A tryptophan lies on a strand of the target, near a second tryptophan in a helix and an aspartate in a loop. This site belongs to a DUF4367 domain-containing protein from Actinomycetota, and a 65-residue minibinder meets it mainly with its strands. None of these binders has been made or tested, so every structure and binding effect is a prediction.

Target: MVRLLNFAGVRIEQGHPTPARSPQPLPSLRSAALDEARRLAHFRIGVPAQLGVPDDVQLADPGPDGAPRVVSLLYRARAVRLDEFDGQLDWAYLKTQPAPDFQWVQIHDGSGMWLPTAHSVTYVDRQGQPHTETARLAGPTLIWTDGMVTYRLEGFSTLDQAISVALSVG

Starting binder: HIEVEEYEESPKGVIFLKLRGRGKIIDVFYYTYSGEAEIIYNNKQYYTKTLKEAIKKIREIIARN

Structure prediction before any mutation:
Amino acid sequence: MVRLLNFAGVRIEQGHPTPARSPQPLPSLRSAALDEARRLAHFRIGVPAQLGVPDDVQLADPGPDGAPRVVSLLYRARAVRLDEFDGQLDWAYLKTQPAPDFQWVQIHDGSGMWLPTAHSVTYVDRQGQPHTETARLAGPTLIWTDGMVTYRLEGFSTLDQAISVALSVG
Amino acid sequence: HIEVEEYEESPKGVIFLKLRGRGKIIDVFYYTYSGEAEIIYNNKQYYTKTLKEAIKKIREIIARN
Repeated sequence: MVRLLNFAGVRIEQGHPTPARSPQPLPSLRSAALDEARRLAHFRIGVPAQLGVPDDVQLADPGPDGAPRVVSLLYRARAVRLDEFDGQLDWAYLKTQPAPDFQWVQIHDGSGMWLPTAHSVTYVDRQGQPHTETARLAGPTLIWTDGMVTYRLEGFSTLDQAISVALSVG
Repeated sequence: HIEVEEYEESPKGVIFLKLRGRGKIIDVFYYTYSGEAEIIYNNKQYYTKTLKEAIKKIREIIARN
């Protein structure tokens, strides 16, 4: 049975066959300096102190004023990825779905979820349209919010490692 | 003493609440169709069969030193 969840700016699928094609980038994806990203974004970009300066900062899906919908921080030759956006998490909706297996967590005052297994992720834009060409396999993922920004952290195999990084975001 | 910082309701009768009291953050799911609740505090989950039990648990957590 395929478990499908539209949540946190992505479509998450478990029990689905691995995508057969190379994923395409998010809309209008480009690299930028961190200070440029901070000037353009309409939300505060968090940087995990435990990881330090990212190897690459990517901006995606800009609005009419050039502000990115998504900011991505990449580390360790792209093995670690932190996506950030100012979207809302609908936790009540999550509980009504045949959701993927996950563990509920709290990061500081924020609510979050740990997805312990591999899953497919597809970008969902501001209009709620999934961009199926972006579908890719993701490993274990921590998703959380601080009430203003939603974070998606990939690249850690254990919850303890992921939580440690999440708590260091400043 | 208890503030509701977030409130979400689904059409299928699930309510999510984020509560703040005495500096503590408590996440609550309330299932209106069964009267059951899940309470999350400090990454621990508590399950109650009734709203009365949920309210009691929430007050206990907030009163804790």

Each round changes the baseline, the best design so far. Changed residues always belong to the binder.

Is predicted binding worse or better with glutamine in place of Glu8 and isoleucine in place of Asn42?

Result: Far better, and both changes enter the baseline. Glu8, on the first strand, holds a negative charge near the target's Asp90. Glutamine removes that charge, keeps the hydrogen bonds to the backbone of target Trp91 and Ala92, and adds one to that of Leu89. In a binder loop, Ile42 gains a backbone-to-backbone hydrogen bond with target Gln106, while binder Ile40 and Asn43 lose their contacts with it. Relief of repulsion plausibly helps, but neither change can be credited alone.

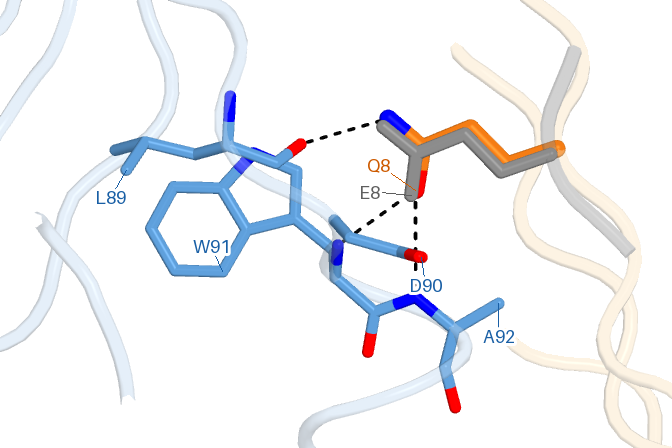
Glutamine (orange) in place of Glu8 (gray), with target Leu89, Asp90, Trp91 and Ala92 (blue). Throughout, dashed lines are the polar contacts of just the one model drawn; a bond that most other predictions lack is treated as absent in the text.

Is glutamine in place of Lys18 likely to make the binder stickier?

Result: No, likely far less sticky. From the second strand, Lys18 hydrogen-bonds to target Ser111 and the backbone of Asp109. Glutamine is shorter and uncharged, and may be unable to serve both. The variant has no reliable modelled placement, so its own contacts are unknown.

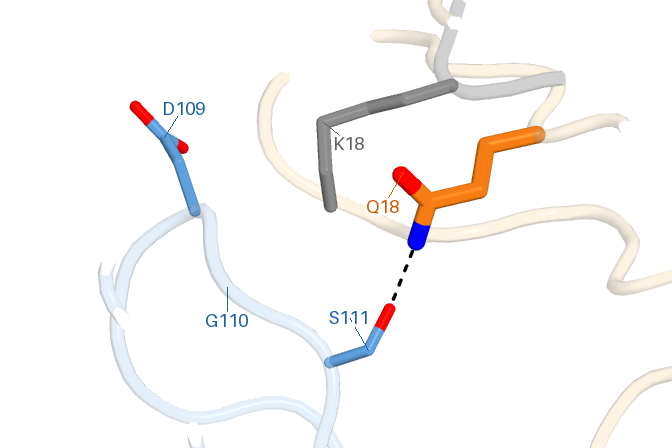
Glutamine in place of Lys18, with target Asp109, Gly110 and Ser111.

With arginine in place of Lys18, is the binder expected to bind less or more avidly than the baseline?

Result: Far less avidly, and again its placement is uncertain. Arginine keeps the positive charge, so charge alone seems insufficient. Lysine's compact tip may fit between the target's Asp109 and Ser111 better than a broad, flat group does.

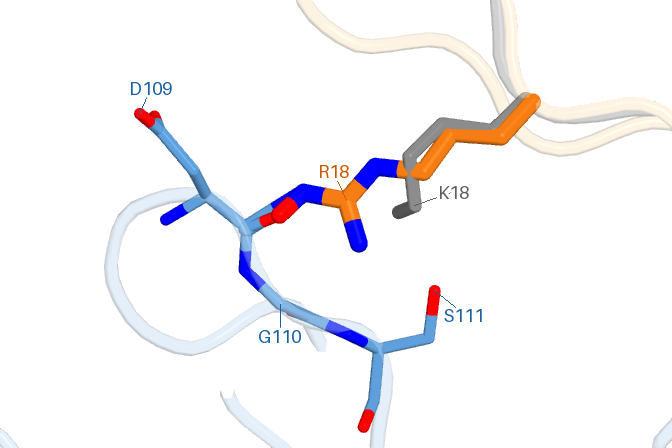
Arginine in place of Lys18, with target Asp109, Gly110 and Ser111.

Is it true that aspartate in place of Glu9 gives poorer predicted binding?

Result: Yes, far poorer, with no dependable bound structure. Glu9 only grazes target Ala92, so the contacts do not explain this. Aspartate is generally less suited to strands and might unsettle the binder's first one.

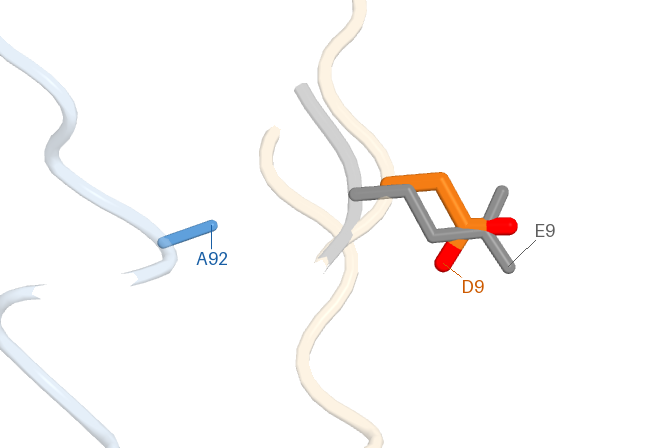
Aspartate in place of Glu9, with target Ala92.

Does isoleucine in place of Phe29 improve predicted binding?

Result: No, it is far worse. Phe29, on the third strand, rests against the target's Trp91, Lys95 and Trp104. Isoleucine is also hydrophobic, but branches right beside the backbone and may fit this space poorly. The model cannot place the variant with confidence.

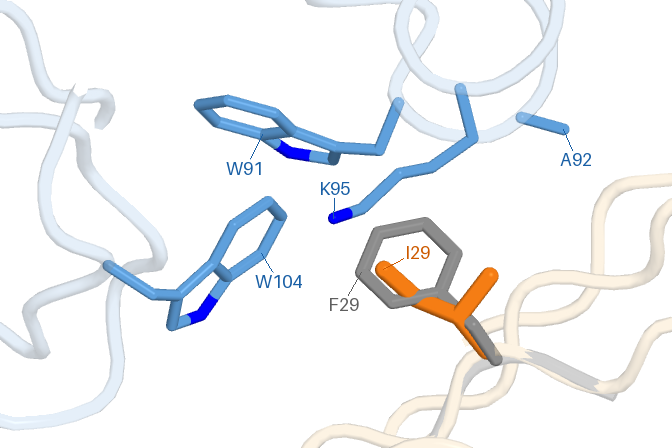
Isoleucine in place of Phe29, with target Trp91, Ala92, Lys95 and Trp104.

Is modelled binding worse or better with aspartate in place of Glu38?

Result: Far worse, and no clear binding arrangement emerges. Glu38, on the fourth strand, forms a salt bridge with target Lys95. Aspartate has the same charge on a chain one carbon shorter, and probably falls short.

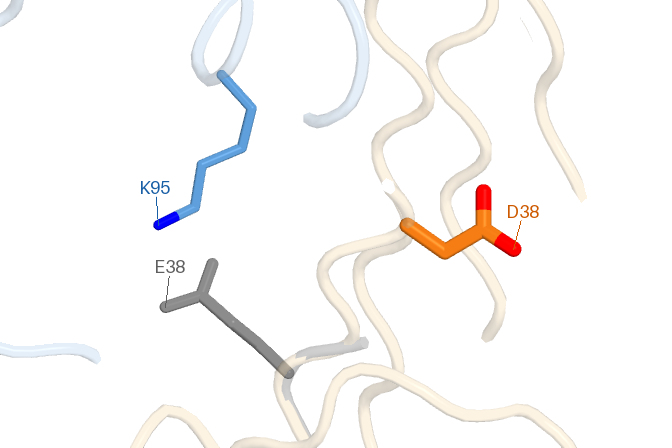
Aspartate in place of Glu38, with target Lys95.

Is lysine in place of Ser10 likely to make the binder stickier?

Result: No, likely far less sticky. Little Ser10, on the first strand, sits against target Ala92. A long, charged side chain may crowd that helix, although the variant's position is too uncertain to confirm it.

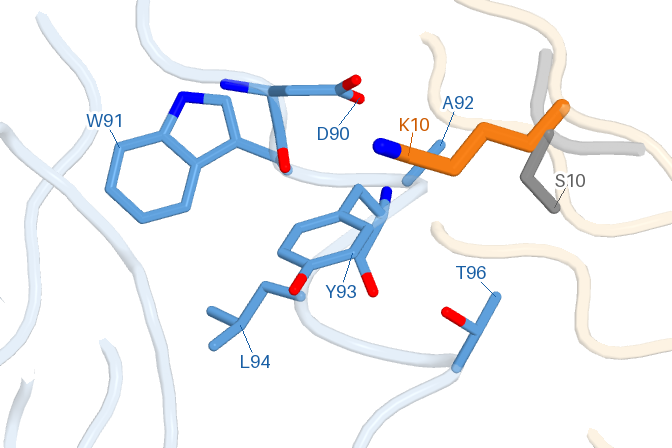
Lysine in place of Ser10, with target residues including Trp91, Ala92, Tyr93 and Thr96.

With glutamine in place of Ile26, should we expect less or more avid binding?

Result: Far less avid, with no trustworthy model of the complex. Ile26 hardly reaches target Gln106, so the interface offers little explanation. This hydrophobic third-strand residue may instead support the binder's own fold.

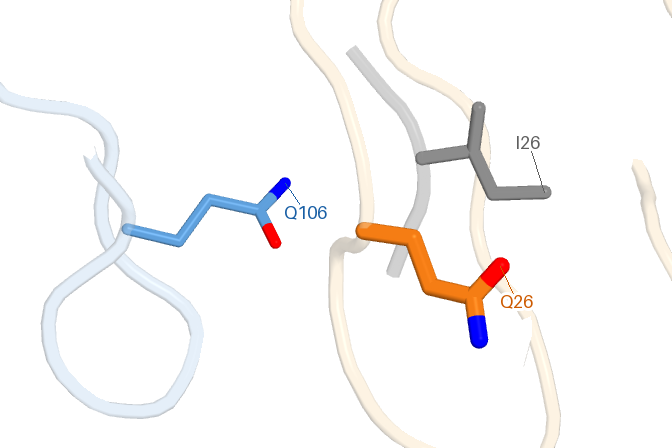
Glutamine in place of Ile26, with target Gln106.

Is it true that tyrosine in place of both Phe29 and Glu38 gives poorer predicted binding?

Result: Yes, far poorer, and the placement is unresolved. One change adds a hydroxyl where Phe29 meets the target's tryptophans, and the other removes the charge that pairs with target Lys95. This round cannot divide the blame.

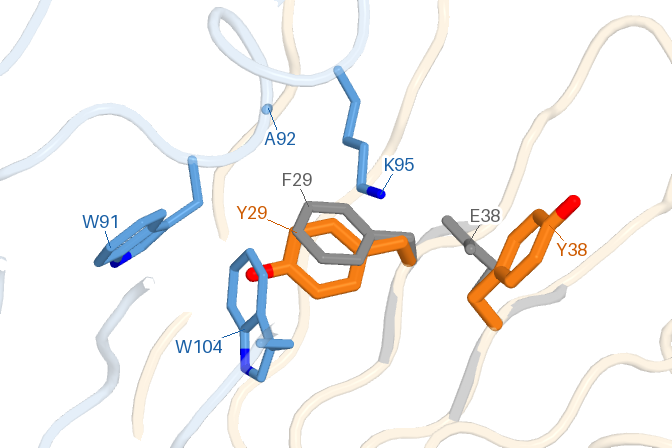
Tyrosine in place of Phe29 and Glu38, with target Trp91, Ala92, Lys95 and Trp104.

Does glycine in place of Asp27 improve predicted binding?

Result: No, it falls sharply, leaving no convincing bound arrangement. Asp27 hydrogen-bonds to the target's Gln106 and Ser111. Glycine has no side chain to do that, and its flexibility may also loosen the third strand.

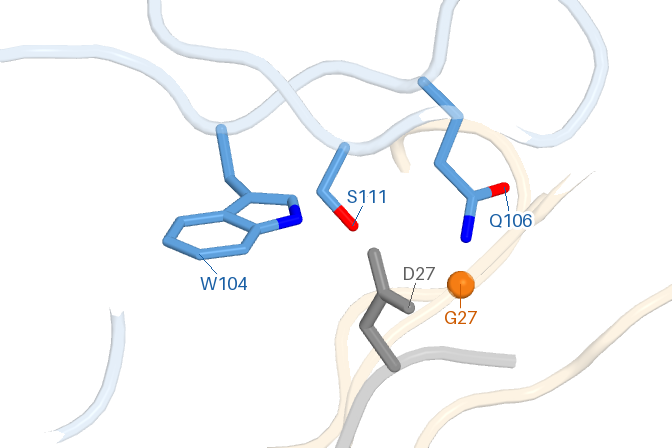
Glycine in place of Asp27, with target Trp104, Gln106 and Ser111.

Is predicted binding worse or better with leucine in place of Phe16?

Result: Far worse. Phe16, on the second strand, lies against target Trp91 and Ala92. Leucine probably cannot replace the broad face of its ring, though the variant cannot be positioned well enough to tell.

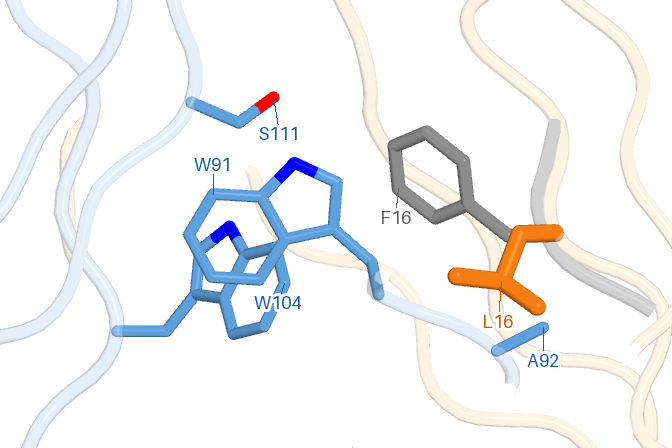
Leucine in place of Phe16, with target Trp91, Ala92, Trp104 and Ser111.

Is leucine in place of Phe29 likely to make the binder stickier?

Result: Yes, likely stickier, and Leu29 joins the baseline. It keeps contact with target Lys95 and Trp104 but gives up Trp91, and binder Val14 stops touching Lys95. Lost contacts do not explain a gain. Shape may matter, since leucine is smaller than phenylalanine and, unlike isoleucine, branches farther from the backbone.

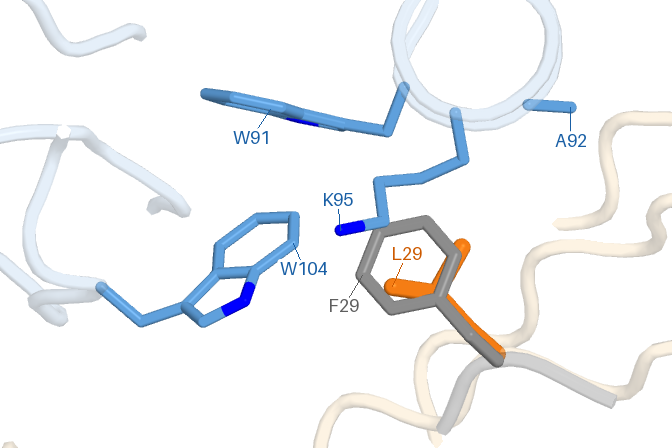
Leucine in place of Phe29, with target Trp91, Ala92, Lys95 and Trp104.

With tryptophan in place of Val14, is the binder expected to bind less or more avidly?

Result: Far less avidly, with no settled position on the target. Val14, on the second strand, nestles against target Ala92 and Thr96. The large double ring probably has no room there.

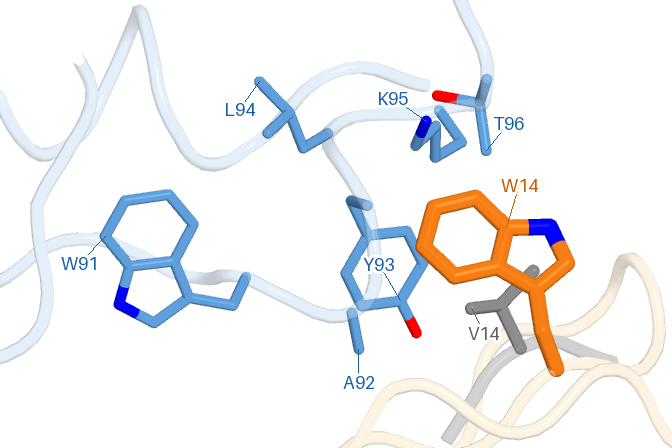
Tryptophan in place of Val14, with target residues Trp91 through Thr96.

Is it true that threonine in place of Gln45 gives poorer predicted binding?

Result: No, predicted binding is stronger, and Thr45 is carried forward. Gln45, on the fifth strand, leans on target Trp104, which threonine only brushes. Meanwhile binder Glu38 gains a hydrogen bond to Trp104, and binder Asp27 and Ile40 settle against target Gln106. The shorter side chain may leave its neighbours room to fit.

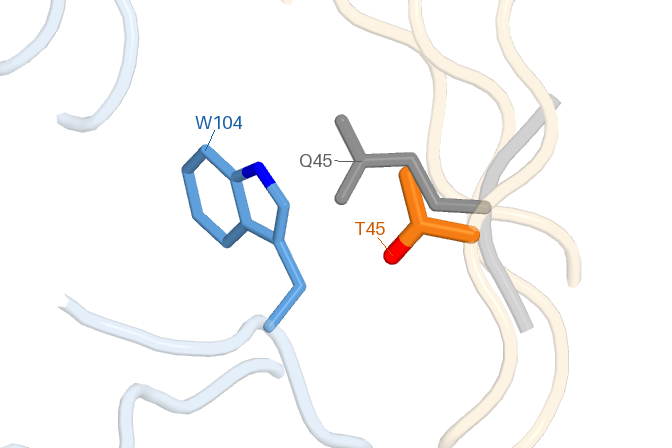
Threonine in place of Gln45, with target Trp104.

On this baseline, does aspartate in place of Glu38 improve predicted binding?

Result: No, it is worse. Glu38 now has both a salt bridge to target Lys95 and a hydrogen bond to Trp104. Aspartate makes only glancing contact with either, and binder Ile40 loses its packing on target Gln106. As before, reach seems to matter.

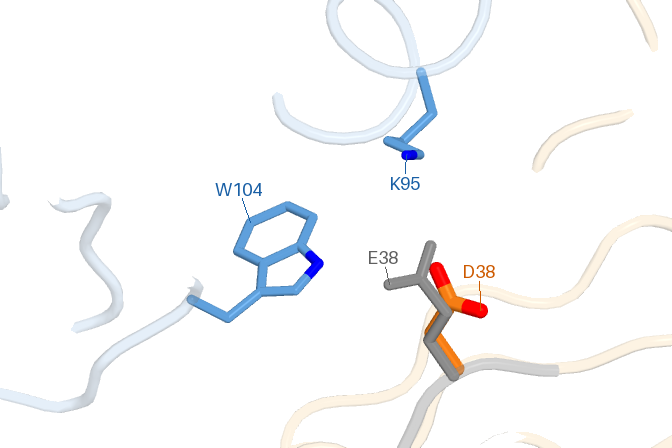
Aspartate in place of Glu38, with target Lys95 and Trp104.

Is modelled binding worse or better with tyrosine in place of Glu38 alone?

Result: Far worse. Tyrosine keeps no stable contact with the target. Binder Ser10 gains a hydrogen bond to the backbone of target Ala92 and, with Pro11, touches target Tyr93. However, binder Lys12 and Val14 leave target Thr96, and Leu29 leaves Lys95. Together with aspartate, this suggests that position 38 needs both length and negative charge.

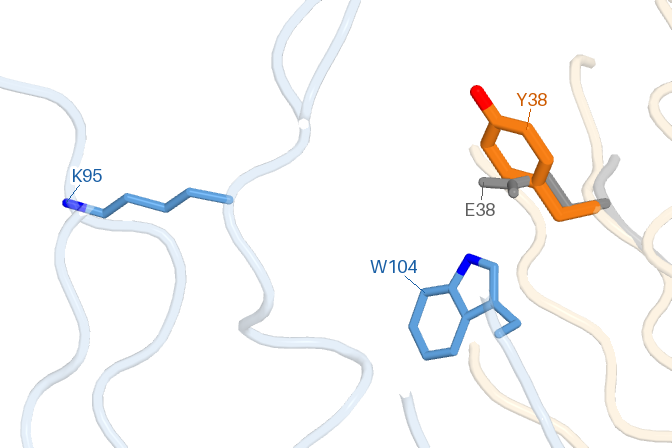
Tyrosine in place of Glu38, with target Lys95 and Trp104.

The best design overall carries Gln8, Leu29, Ile42 and Thr45. Its interface is modelled with confidence, and its predicted binding is far better than that of the start.

Final binder: HIEVEEYQESPKGVIFLKLRGRGKIIDVLYYTYSGEAEIIYINKTYYTKTLKEAIKKIREIIARN

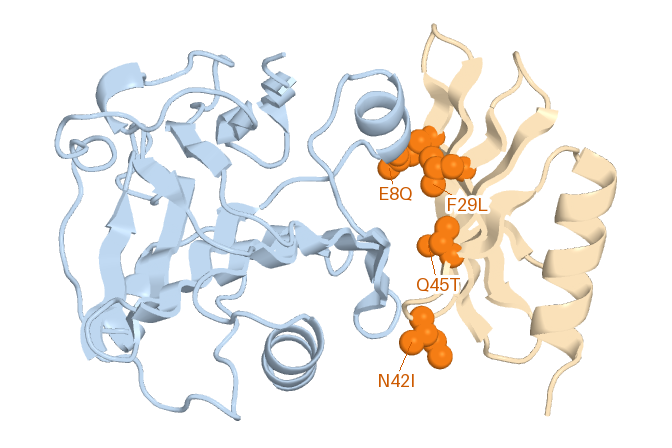
The final complex, with the target pale blue, the binder pale orange and the changed side chains as orange spheres.

What does this target want? Along its helical region, the predictions favor small side chains at binder positions 10 and 14, phenylalanine at 16 against target Trp91, and leucine at 29 against Lys95 and Trp104. A neutral hydrogen-bonding residue at 8 appears suitable beside target Asp90, although it was tried only together with Ile42.

The favored polar contacts come from binder Lys18 to target Asp109 and Ser111, Asp27 to Gln106 and Ser111, and Glu38 to Lys95 and Trp104. The final model also pairs binder Arg20 with target Asp109 and the backbone of position 42 with Gln106. Threonine is favored over glutamine at 45.

The predictions advise against bulk at 10 and 14, isoleucine at 29, and shortening or replacing the polar side chains at 18, 27 and 38. They also favor keeping Glu9 and Ile26, even though both scarcely touch the target.